# A Nanobody Against a Marinomonas Anti-Sigma Factor Antagonist, Residue by Residue

The target is an anti-sigma factor antagonist from an unclassified *Marinomonas* bacterium, possibly one domain of a longer protein. Proteins of this family help free sigma factors, and so gene expression, from the anti-sigma factors that restrain them.

Target sequence: MIMQTQYDEKKHALVIQIEGRFDFSCHKAFKDAYSSVESNCKFELDMTKVTYVDSSALGMLLLLRDYAGGDQGEIVLSHCNDAVEKILRIANFDRLFSLH

The binding site has two parts. One is the target's first strand, Ile2 to Asp8, whose backbone can pair with a strand of a binder. The other is a helix running through Lys28, Ala29, Asp32, Ala33, Ser35 and Ser36, followed by a loop with Val37 and Glu38. The surface is mixed: greasy at Met3 and Ala29, acidic at Asp8, Asp32 and Glu38, basic at Lys28.

The binder is a nanobody, a single antibody domain that makes most of its contacts through three loops, CDR1 to CDR3. Residues are numbered sequentially along each chain, not by an antibody scheme.

Starting nanobody: QVQLVESGGGLVQAGGSLRLSCAASGRTFSIDYMGWFRQAPGKEREFVAAINSEGNLLYYADSVKGRFTISRDNAKNTVYLQMNSLKPEDTAVYYCAASRTSPIRFYRPEEYNYWGQGTQVTVSS

In silico complex, binder last:
Amino acid sequence: MIMQTQYDEKKHALVIQIEGRFDFSCHKAFKDAYSSVESNCKFELDMTKVTYVDSSALGMLLLLRDYAGGDQGEIVLSHCNDAVEKILRIANFDRLFSLH
Amino acid sequence: QVQLVESGGGLVQAGGSLRLSCAASGRTFSIDYMGWFRQAPGKEREFVAAINSEGNLLYYADSVKGRFTISRDNAKNTVYLQMNSLKPEDTAVYYCAASRTSPIRFYRPEEYNYWGQGTQVTVSS
């Protein structure tokens, strides 16, 4: 698993690109990534290379949402594959995050 | 106590490449993040890239994404910056930096505890 981030100060936005399995092994890297910018930043998770998510990944997404201010936060999950998107929709995460 | 020594700077034509190295010595087990900042004449020092101790979390400034690659060899206590597709605006003194803990704001110089003396990179048009 690799996380690569890009911070665009002009757009006040952080893009986190996740590669491989998004599971509990990502916990420290993921928290470090999103907590390294101000909580009012826009967050995009580029899921193009994510092959797997589990219940711990769902929990980590909820922690990001709490950091970003809950309903006031701007969080996009982009380019999820069909299996990952299905898991997210079954968990009703399309009500909590923008899936694109 | 940690000392950081940069190398690999120089003069290169636009479109060219350089690879910077930064070797850490001393109490290197206390180092967490390593990274690069740069400073052009008359400008503030700006963030370029950083990498965590495990090498699985990489940060880049938007201005260098896709052109620069940071990597780390923990056996050698060394961080590298591969700089491709160089532009005249990349001209600066490049400084290696290291932190004892995860930086709260990775792009802010005050989050980093140790600094090298810098290596000059000059990109001619």

In the starting model, CDR2 lay along the target's strand. Asn56, Leu58 and Tyr60 of the binder paired backbone to backbone with target Met3 and Thr5, while binder Leu57 reached the helix. CDR3 covered the helix's far end and target Tyr7. All structures here are computer models, and every judgement of binding was computed from them, not measured. The starting nanobody was the first lead.

## Ile104Val

Ile104, in CDR3, made only faint contact with target Ser35, Ser36 and Val37. The replacement was a slightly smaller greasy residue.

The mutant was predicted to bind about as well as the current lead, which was kept. Val104 still grazed Ser35 and Ser36 but no longer reached Val37. So small a change in size at a lightly used position probably had little to act on.

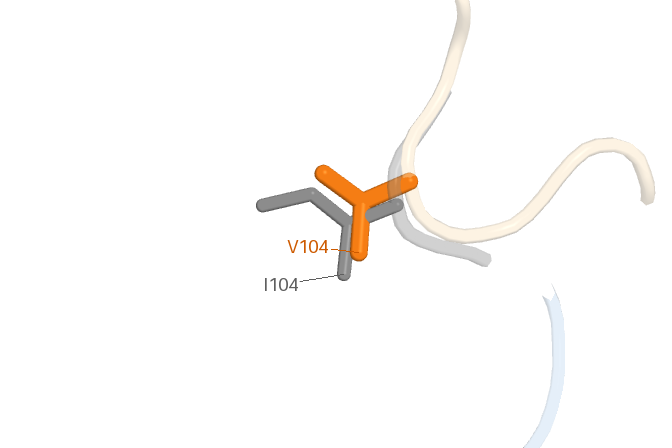
Binder replacement Ile104Val, with the old side chain in gray and the new one in orange; no target residue, which would be blue, is close enough to be drawn. Dashes in these pictures mark polar contacts in a single prediction; the text goes by what most predictions agree on, which may be fewer bonds.

## Gly55Ser + Leu57Tyr + Ser102Asp

Two replacements fell in CDR2 and one in CDR3. Gly55 only brushed target Ile2; Leu57 packed against Met3, Ala29, Asp32 and Ala33; Ser102 hydrogen-bonded to target Asp32.

The mutant underperformed the current lead in silico and was dropped. Tyr57 kept Leu57's neighbors and added packing and a hydrogen bond to Thr5. Asp102 formed a salt bridge with target Lys28 but also sat near target Asp32, and two negative charges repel. That may have offset the gain, though the three changes cannot be separated.

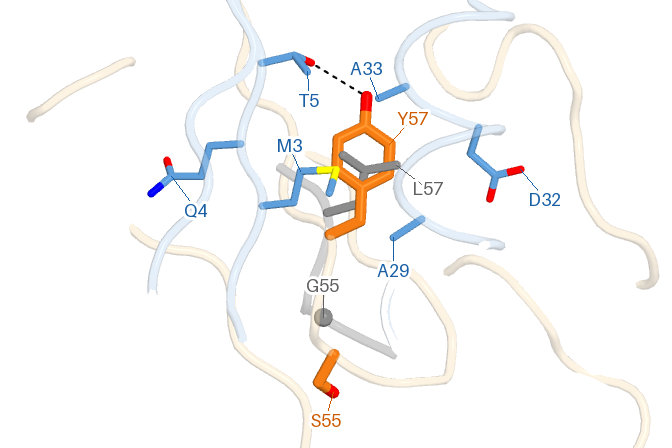
Binder replacements Leu57Tyr and Gly55Ser beside target Met3, Gln4, Thr5, Ala29, Asp32 and Ala33.

## Leu58Ile + Ile104Pro

Leu58, in CDR2, paired by backbone with target Met3 and Thr5 and packed its side chain against Gln4. Ile104 was again the lightly used CDR3 position.

Predicted affinity was essentially unchanged, so the lead stood. Ile58 kept both the strand pairing and the Gln4 packing, and Pro104 kept the same faint contacts as Ile104. Leucine and isoleucine are equally greasy and alike in size, which probably explains why position 58 took the swap.

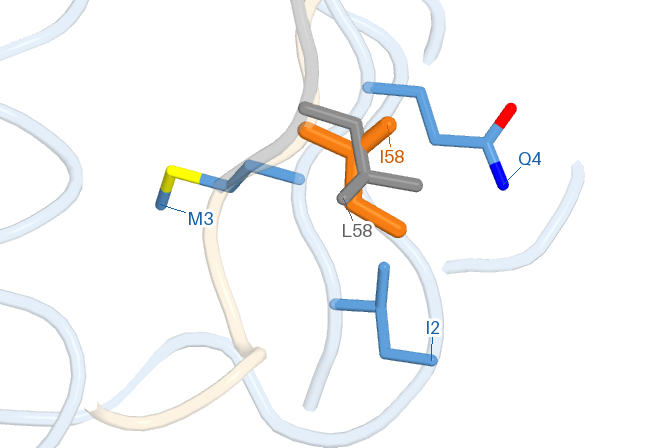
Binder replacement Leu58Ile beside target Ile2, Met3 and Gln4.

## Tyr59Trp

Tyr59, in CDR2, packed against target Thr5, Ala33 and Ser36, and its side chain hydrogen-bonded to the backbone of Asp32.

This mutant, too, was expected to bind about as well as the current lead, which did not change. Trp59 gave up the helix contacts but packed against Thr5 and hydrogen-bonded to it. One large aromatic had replaced another, and the contacts lost and gained may simply have balanced.

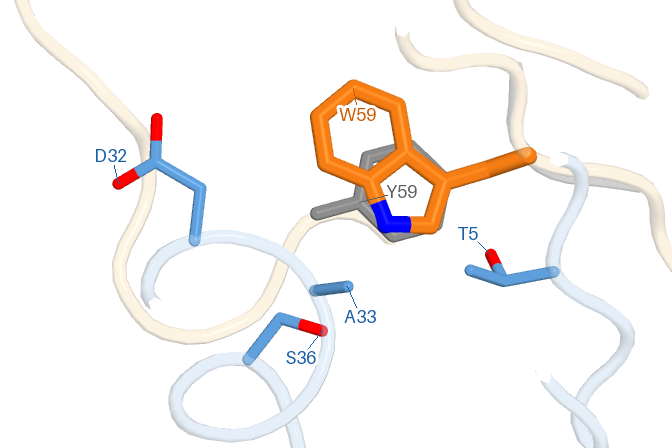
Binder replacement Tyr59Trp beside target Thr5, Asp32, Ala33 and Ser36.

## Tyr33His

Tyr33, in CDR1, hydrogen-bonded to target Asp32.

The mutant was expected to be a stronger binder than the current lead, and Tyr33His was carried forward. Yet His33 only grazed Asp32, and the hydrogen bond was gone. The changes lay elsewhere: Leu58 now packed against Ile2, and Phe106 reached Leu14 and paired by backbone with Ser36, while Tyr59 lost most of its hold on the target. These contacts give no clear reason for the gain.

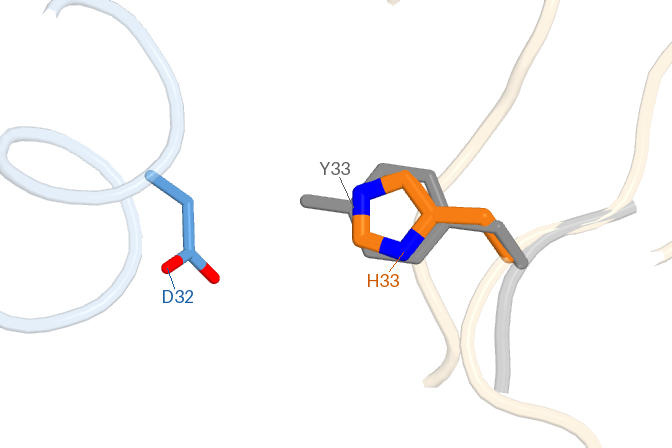
Binder replacement Tyr33His beside target Asp32.

## Phe29Ser + Tyr59Phe

Phe29, in CDR1, had no lasting contact with the target. Tyr59, in the new lead, only skimmed target Thr5, Asp32 and Ser36.

Predicted affinity was higher again, and both replacements were carried forward. Phe59 packed against Thr5, while Ser29 stayed clear of the target. In CDR3, Pro103 now packed against Asp32 and Arg105 paired by backbone with Ser36, though Arg105 lost its salt bridge to Glu38. Phenylalanine is greasier than tyrosine, which may favor packing here, but the share owed to Phe29Ser is unknown.

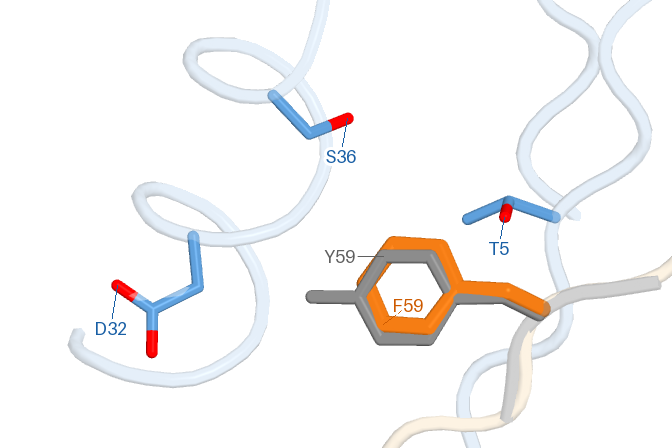
Binder replacement Tyr59Phe beside target Thr5, Asp32 and Ser36.

## Phe106Arg + Asn113Asp

Phe106, in CDR3, packed against target Ser36. Asn113, near the end of CDR3, did not touch the target.

The mutant was predicted to be a weaker binder than the current lead and was set aside. Arg106 did form a salt bridge with target Asp32, as opposite charges should, and Asp62 of the binder gained a backbone pairing with Tyr7. Against that, Leu57 lost Ala33 and Pro103 lost Asp32. The contacts do not settle why the balance was unfavorable, or which replacement was responsible.

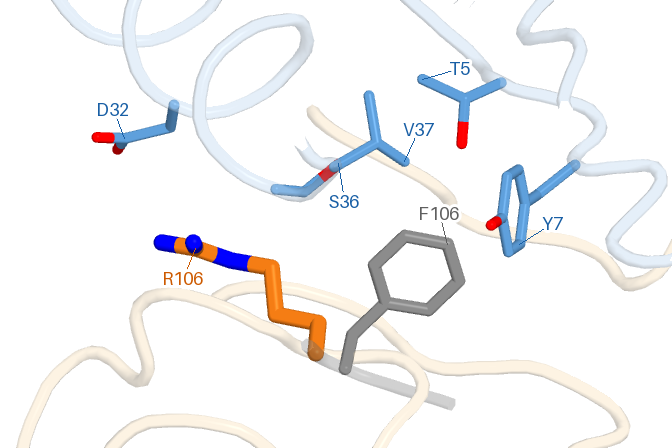
Binder replacement Phe106Arg beside target Thr5, Tyr7, Asp32, Ser36 and Val37.

## Asn56Trp + Leu58Ser + Arg105Thr

Asn56 and Leu58, both in CDR2, paired by backbone with the target's strand, and Leu58 also packed against Gln4. Arg105, in CDR3, paired by backbone with Ser36.

The mutant was expected to be a far weaker binder, and the lead was retained. The model no longer placed it dependably on the target, so no new contacts can be read. Leu58Ser put a small polar residue where a greasy one had packed, a likely handicap, but any of the three replacements could have contributed.

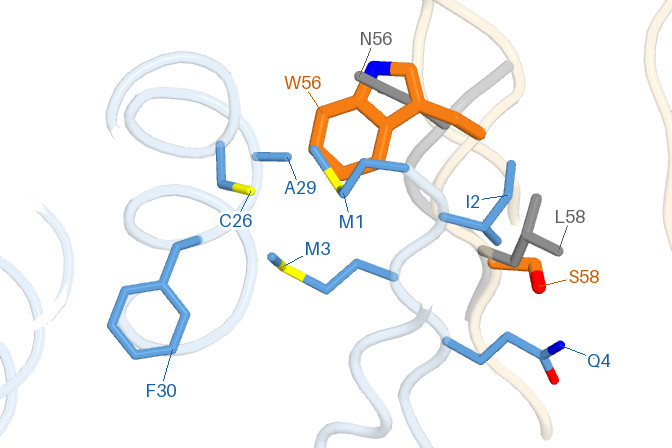
Binder replacements Asn56Trp and Leu58Ser, laid onto the earlier design's pose, near target Met1, Ile2, Met3, Gln4, Cys26, Ala29 and Phe30.

## Pro103Met + Tyr107Phe

Both replacements were in CDR3. Pro103 packed against target Asp32, and Tyr107 packed against target Tyr7.

In silico, the mutant fell short of the current lead, which stayed in place. Phe107 kept the packing on Tyr7, but Met103 only skimmed Asp32 and Ser35. Ser102 gained hydrogen bonds to Lys28 and Asp32, while Arg105 lost its backbone pairing with Ser36. With gains and losses mixed, the contacts do not say which replacement did the harm.

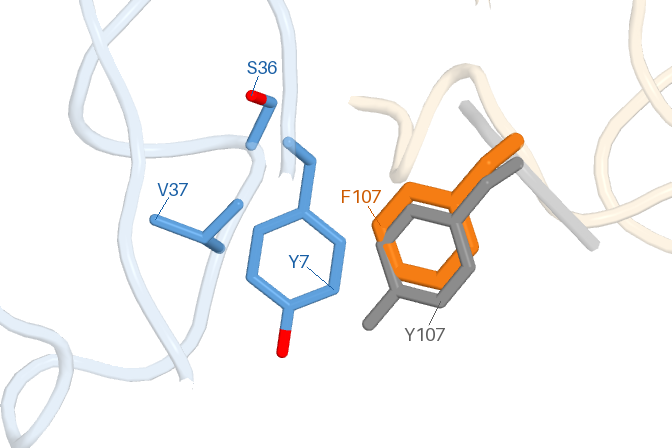
Binder replacement Tyr107Phe beside target Tyr7, Ser36 and Val37.

## Phe106Arg

Here the arginine replacement was made alone. In the current lead, Phe106 still packed against target Ser36.

The mutant was predicted to bind less well, and the lead was unchanged. Arg106 again formed its salt bridge with target Asp32, and again Leu57 lost Ala33 and Pro103 lost Asp32. In this background, then, the replacement was unfavorable by itself. The new salt bridge was evidently not enough, though the contacts do not show exactly what outweighed it.

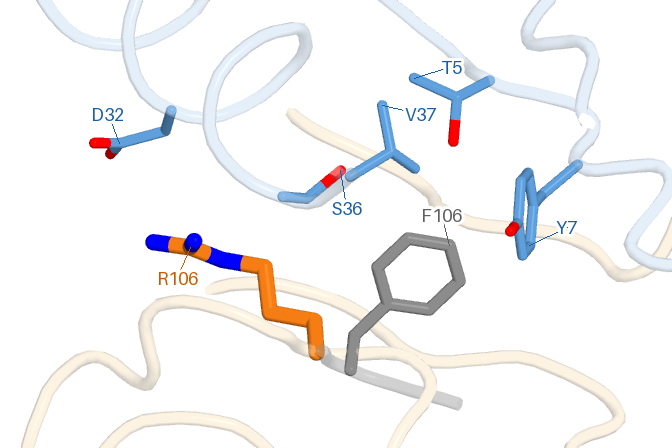
Binder replacement Phe106Arg, made alone, beside target Thr5, Tyr7, Asp32, Ser36 and Val37.

## Asn113Asp

This was the other half of the earlier pair, also made alone. Asn113 had no contact with the target.

Predicted affinity was lower than the current lead's, and the replacement was not kept. Asp113 did not touch the target either, and no other contact changed. It added a negative charge, but nothing at the interface explains the loss.

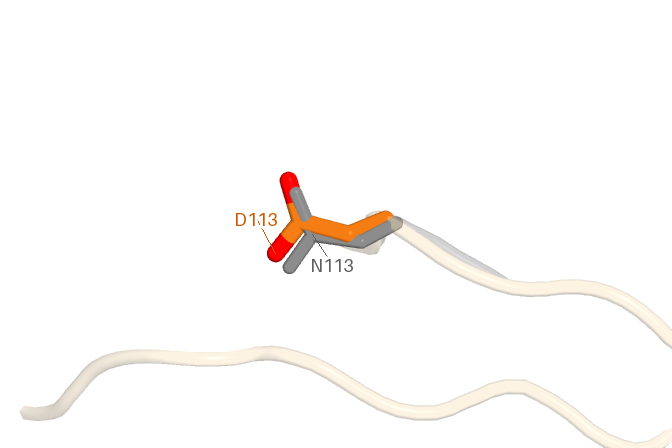
Binder replacement Asn113Asp, with no target residue close enough to be drawn.

## Asn56Met + Phe59Gln + Ile104Gln

Asn56 paired by backbone with target Met3, Phe59 packed against Thr5, and Ile104 grazed Ser35 and Ser36.

The mutant was expected to be a weaker binder than the current lead, which held its place. Oddly, contacts were plentiful. Met56 kept its backbone pairing and packed against Met1, Gln59 hydrogen-bonded to Thr5 and Ser36, and Gln104 paired by backbone with Val37. Swapping greasy, aromatic Phe59 for a polar side chain may have cost more than the new hydrogen bonds returned, but the three changes were not separated.

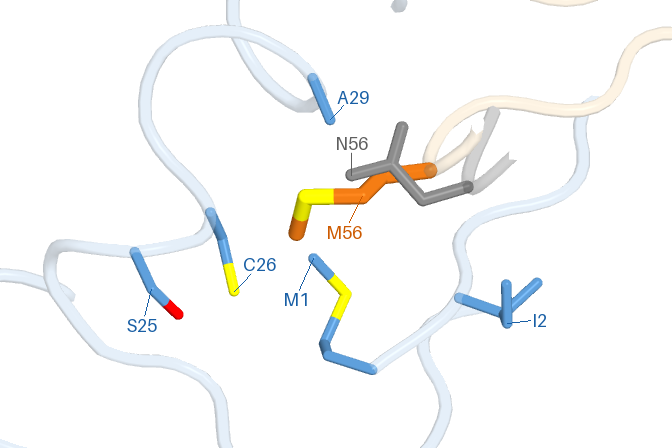
Binder replacement Asn56Met near target Met1, Ile2, Ser25, Cys26 and Ala29.

## Leu57Thr + Pro103Thr + Phe106Ile

Leu57 packed against target Met3, Ala29, Asp32 and Ala33; Pro103 against Asp32; and Phe106 against Ser36.

The mutant roughly matched the current lead in silico, so nothing was carried forward. Thr57 still packed against Asp32 and Ala33, and its side chain hydrogen-bonded to the backbone of Ala29. Thr103 left the target, while Ile106 kept the Ser36 packing and added a backbone pairing there. Threonine is smaller than leucine but can both pack and hydrogen-bond, which may have softened the change at position 57.

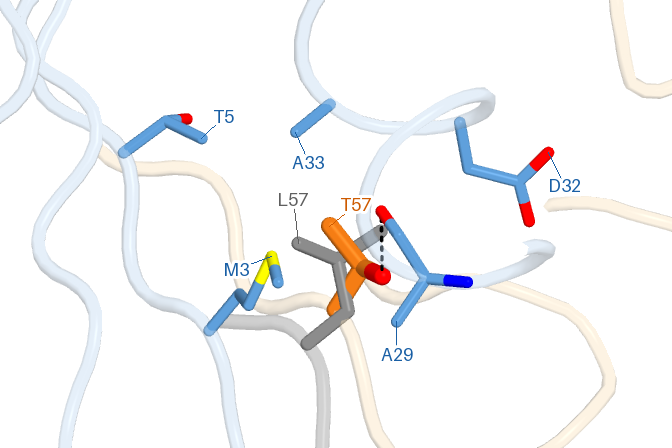
Binder replacement Leu57Thr beside target Met3, Thr5, Ala29, Asp32 and Ala33.

## Leu58Tyr + Pro103Leu

Leu58 held the strand pairing with target Met3 and Thr5 and packed against Gln4. Pro103 packed against Asp32.

Predicted affinity was far lower, and the lead remained. Tyr58 nonetheless kept the backbone pairing and packed against Ile2 and Gln4, while Leu103 only brushed Asp32, Ser35 and Ser36. Tyrosine is much bulkier than leucine and may fit poorly, but the contacts do not account for so large a drop.

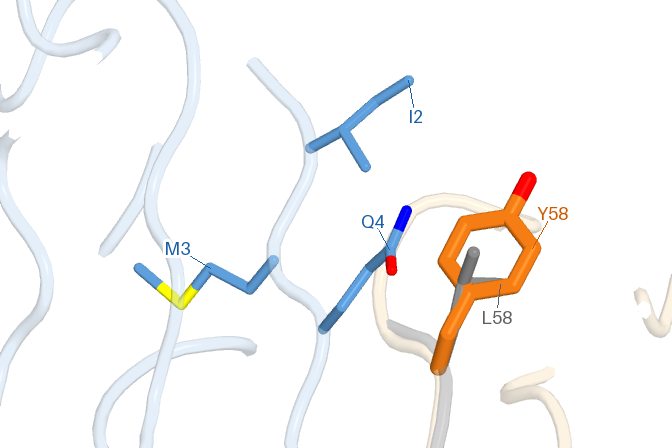
Binder replacement Leu58Tyr beside target Ile2, Met3 and Gln4.

## Pro103Asn + Tyr107Pro

Pro103 packed against target Asp32, and Tyr107 against target Tyr7.

The mutant was predicted to be a far weaker binder and went no further. Pro107 lost the target altogether, Asn103 only grazed Asp32, and Phe59 in CDR2 came away from Thr5. Ser102 gained hydrogen bonds to Lys28 and Asp32. The missing aromatic ring at position 107 is a plausible cause, though Pro103Asn may have added to the damage.

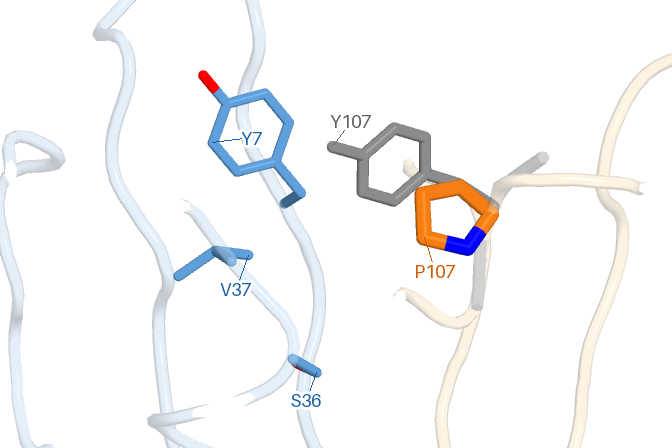
Binder replacement Tyr107Pro beside target Tyr7, Ser36 and Val37.

## Leu57Gly

Leu57 was changed alone. It packed against target Met3, Ala29, Asp32 and Ala33, bridging strand and helix.

The mutant was expected to bind far more weakly than the current lead, which was kept. Gly57 did no more than brush Met3. Arg105 found new packing on Ser36 and Val37 but lost its backbone pairing with Ser36. Glycine has no side chain to fill the space leucine had occupied, and that is the likeliest reason for the loss.

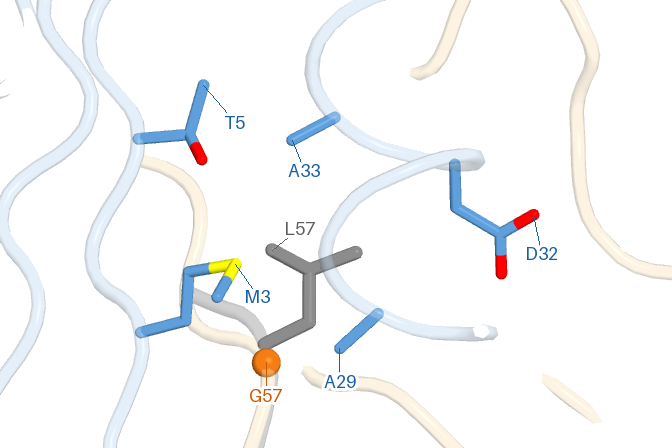
Binder replacement Leu57Gly beside target Met3, Thr5, Ala29, Asp32 and Ala33.

## Asp32Tyr + Phe59Tyr + Ser102Ala

The binder's own Asp32, in CDR1, sat near the target's Asp32, an apparently awkward pairing of negative charges. Phe59 packed against target Thr5, and Ser102 grazed target Asp32.

The mutant underperformed the current lead by a wide margin in silico and was discarded. Tyr32 hydrogen-bonded to target Lys28 and Asp32, so the repulsion was gone. But Tyr59 only skimmed Thr5, Asp32 and Ser36, and Ala102 lost contact. Weaker packing at position 59 may have contributed; the three effects cannot be told apart.

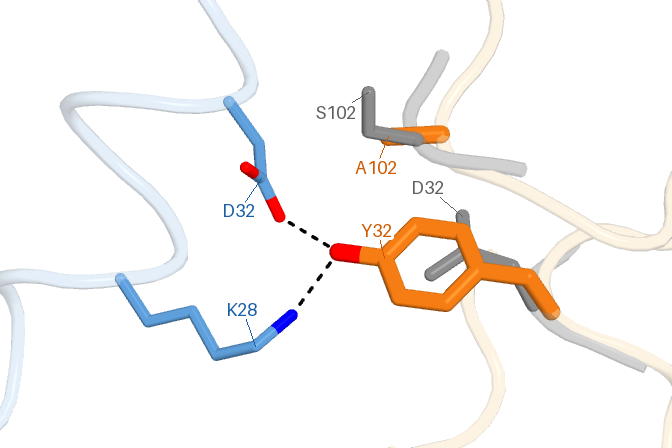
Binder replacements Asp32Tyr and Ser102Ala beside target Lys28 and Asp32.

## His33Asp + Phe106Arg + Arg108Lys

In the current lead, neither His33 in CDR1 nor Arg108 in CDR3 held the target, while Phe106 packed against Ser36.

The mutant was expected to be a stronger binder, and all three replacements were carried forward. Arg106 formed its salt bridge with target Asp32, the side chain of Arg105 hydrogen-bonded to the backbone of Ser35, and Phe59 added packing on Ser36. Asp33 and Lys108 still made no contact. Since Phe106Arg alone had been unfavorable, the gain must depend on one or both of its companions, but the contacts do not show how.

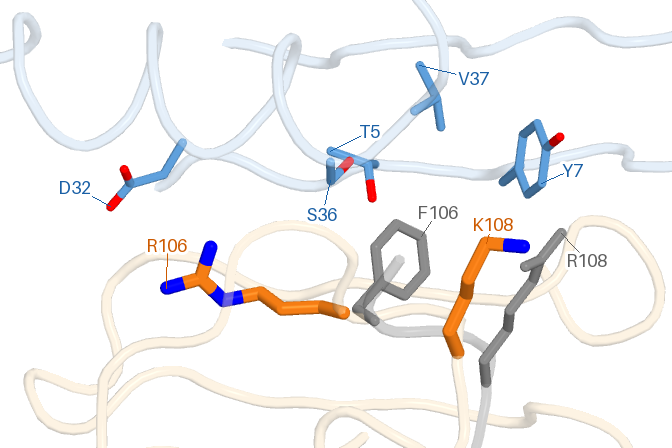
Binder replacements Phe106Arg and Arg108Lys beside target Thr5, Tyr7, Asp32, Ser36 and Val37.

## Leu57Tyr + Arg105Phe + Tyr107His

Leu57 packed against target Met3, Ala29 and Asp32. Arg105 hydrogen-bonded to the backbone of Ser35 and to Tyr67, and packed against Ser36 and Val37. Tyr107 hydrogen-bonded to Thr5 and packed against Tyr7, Leu14, Ser36 and Val37.

The mutant was predicted to be a far weaker binder, so the lead stood. Its placement on the target was too uncertain for contacts to be read. Three well-used side chains had changed at once, which makes a large loss unsurprising but leaves its source open.

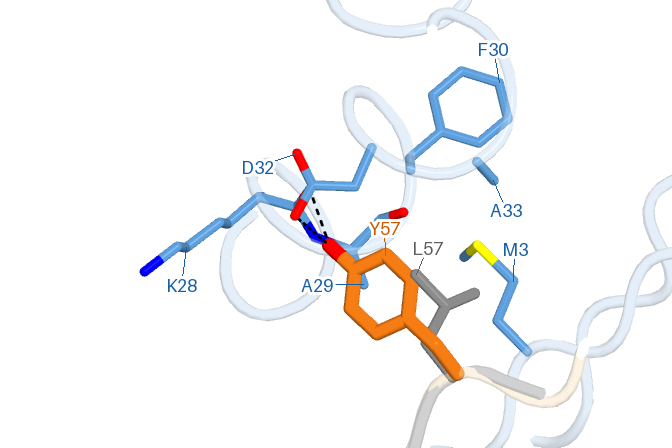
Binder replacement Leu57Tyr near target Met3, Lys28, Ala29, Phe30, Asp32 and Ala33.

## The final design

The overall best was the His33Asp + Phe106Arg + Arg108Lys mutant. Relative to the start it carries Phe29Ser, Tyr33Asp, Tyr59Phe, Phe106Arg and Arg108Lys, and it is expected to be a far stronger binder than the starting nanobody.

Final nanobody: QVQLVESGGGLVQAGGSLRLSCAASGRTSSIDDMGWFRQAPGKEREFVAAINSEGNLLFYADSVKGRFTISRDNAKNTVYLQMNSLKPEDTAVYYCAASRTSPIRRYKPEEYNYWGQGTQVTVSS

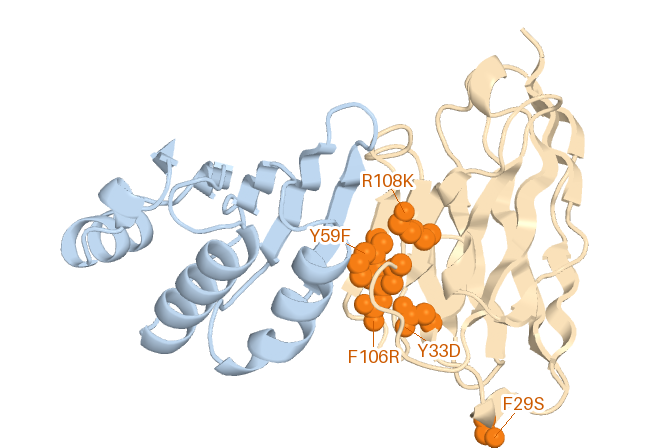
The whole final complex, with the target in pale blue, the binder in pale orange, and the side chains that differ from the start as orange spheres.

## What this target wants from a binder

The predictions favor a binder whose CDR2 continues the target's first strand. In the final model, binder Asn56, Leu58, Tyr60 and Asp62 pair by backbone with target Met3, Thr5 and Tyr7. Position 58 seems to want a medium-sized greasy side chain: isoleucine was tolerated, while mutants with serine or tyrosine there fared far worse, always alongside other changes.

Position 57 needs a side chain that reaches the helix around target Ala29 and Asp32. Glycine, tested alone, was strongly disfavored. Threonine was acceptable in company, and both mutants with tyrosine did worse. Position 59 appears to suit a greasy aromatic, with phenylalanine in the best design and glutamine in a weaker one.

In CDR3, the predictions favor keeping Tyr107, which packs against target Tyr7, and Arg105, which holds the end of the helix, though neither was tested alone. Arginine at 106 can pair with target Asp32, but its value depends on its surroundings: unfavorable alone, it appeared in the best design only with Asp33 and Lys108.

The things to avoid, on these predictions, are an empty position 57, a polar or bulky side chain at 58, and the loss of the aromatic at 107. A new salt bridge or hydrogen bond is no guarantee of a gain. Nor is distance from the target a guarantee of safety: Asn113Asp touched nothing and was still predicted to weaken binding.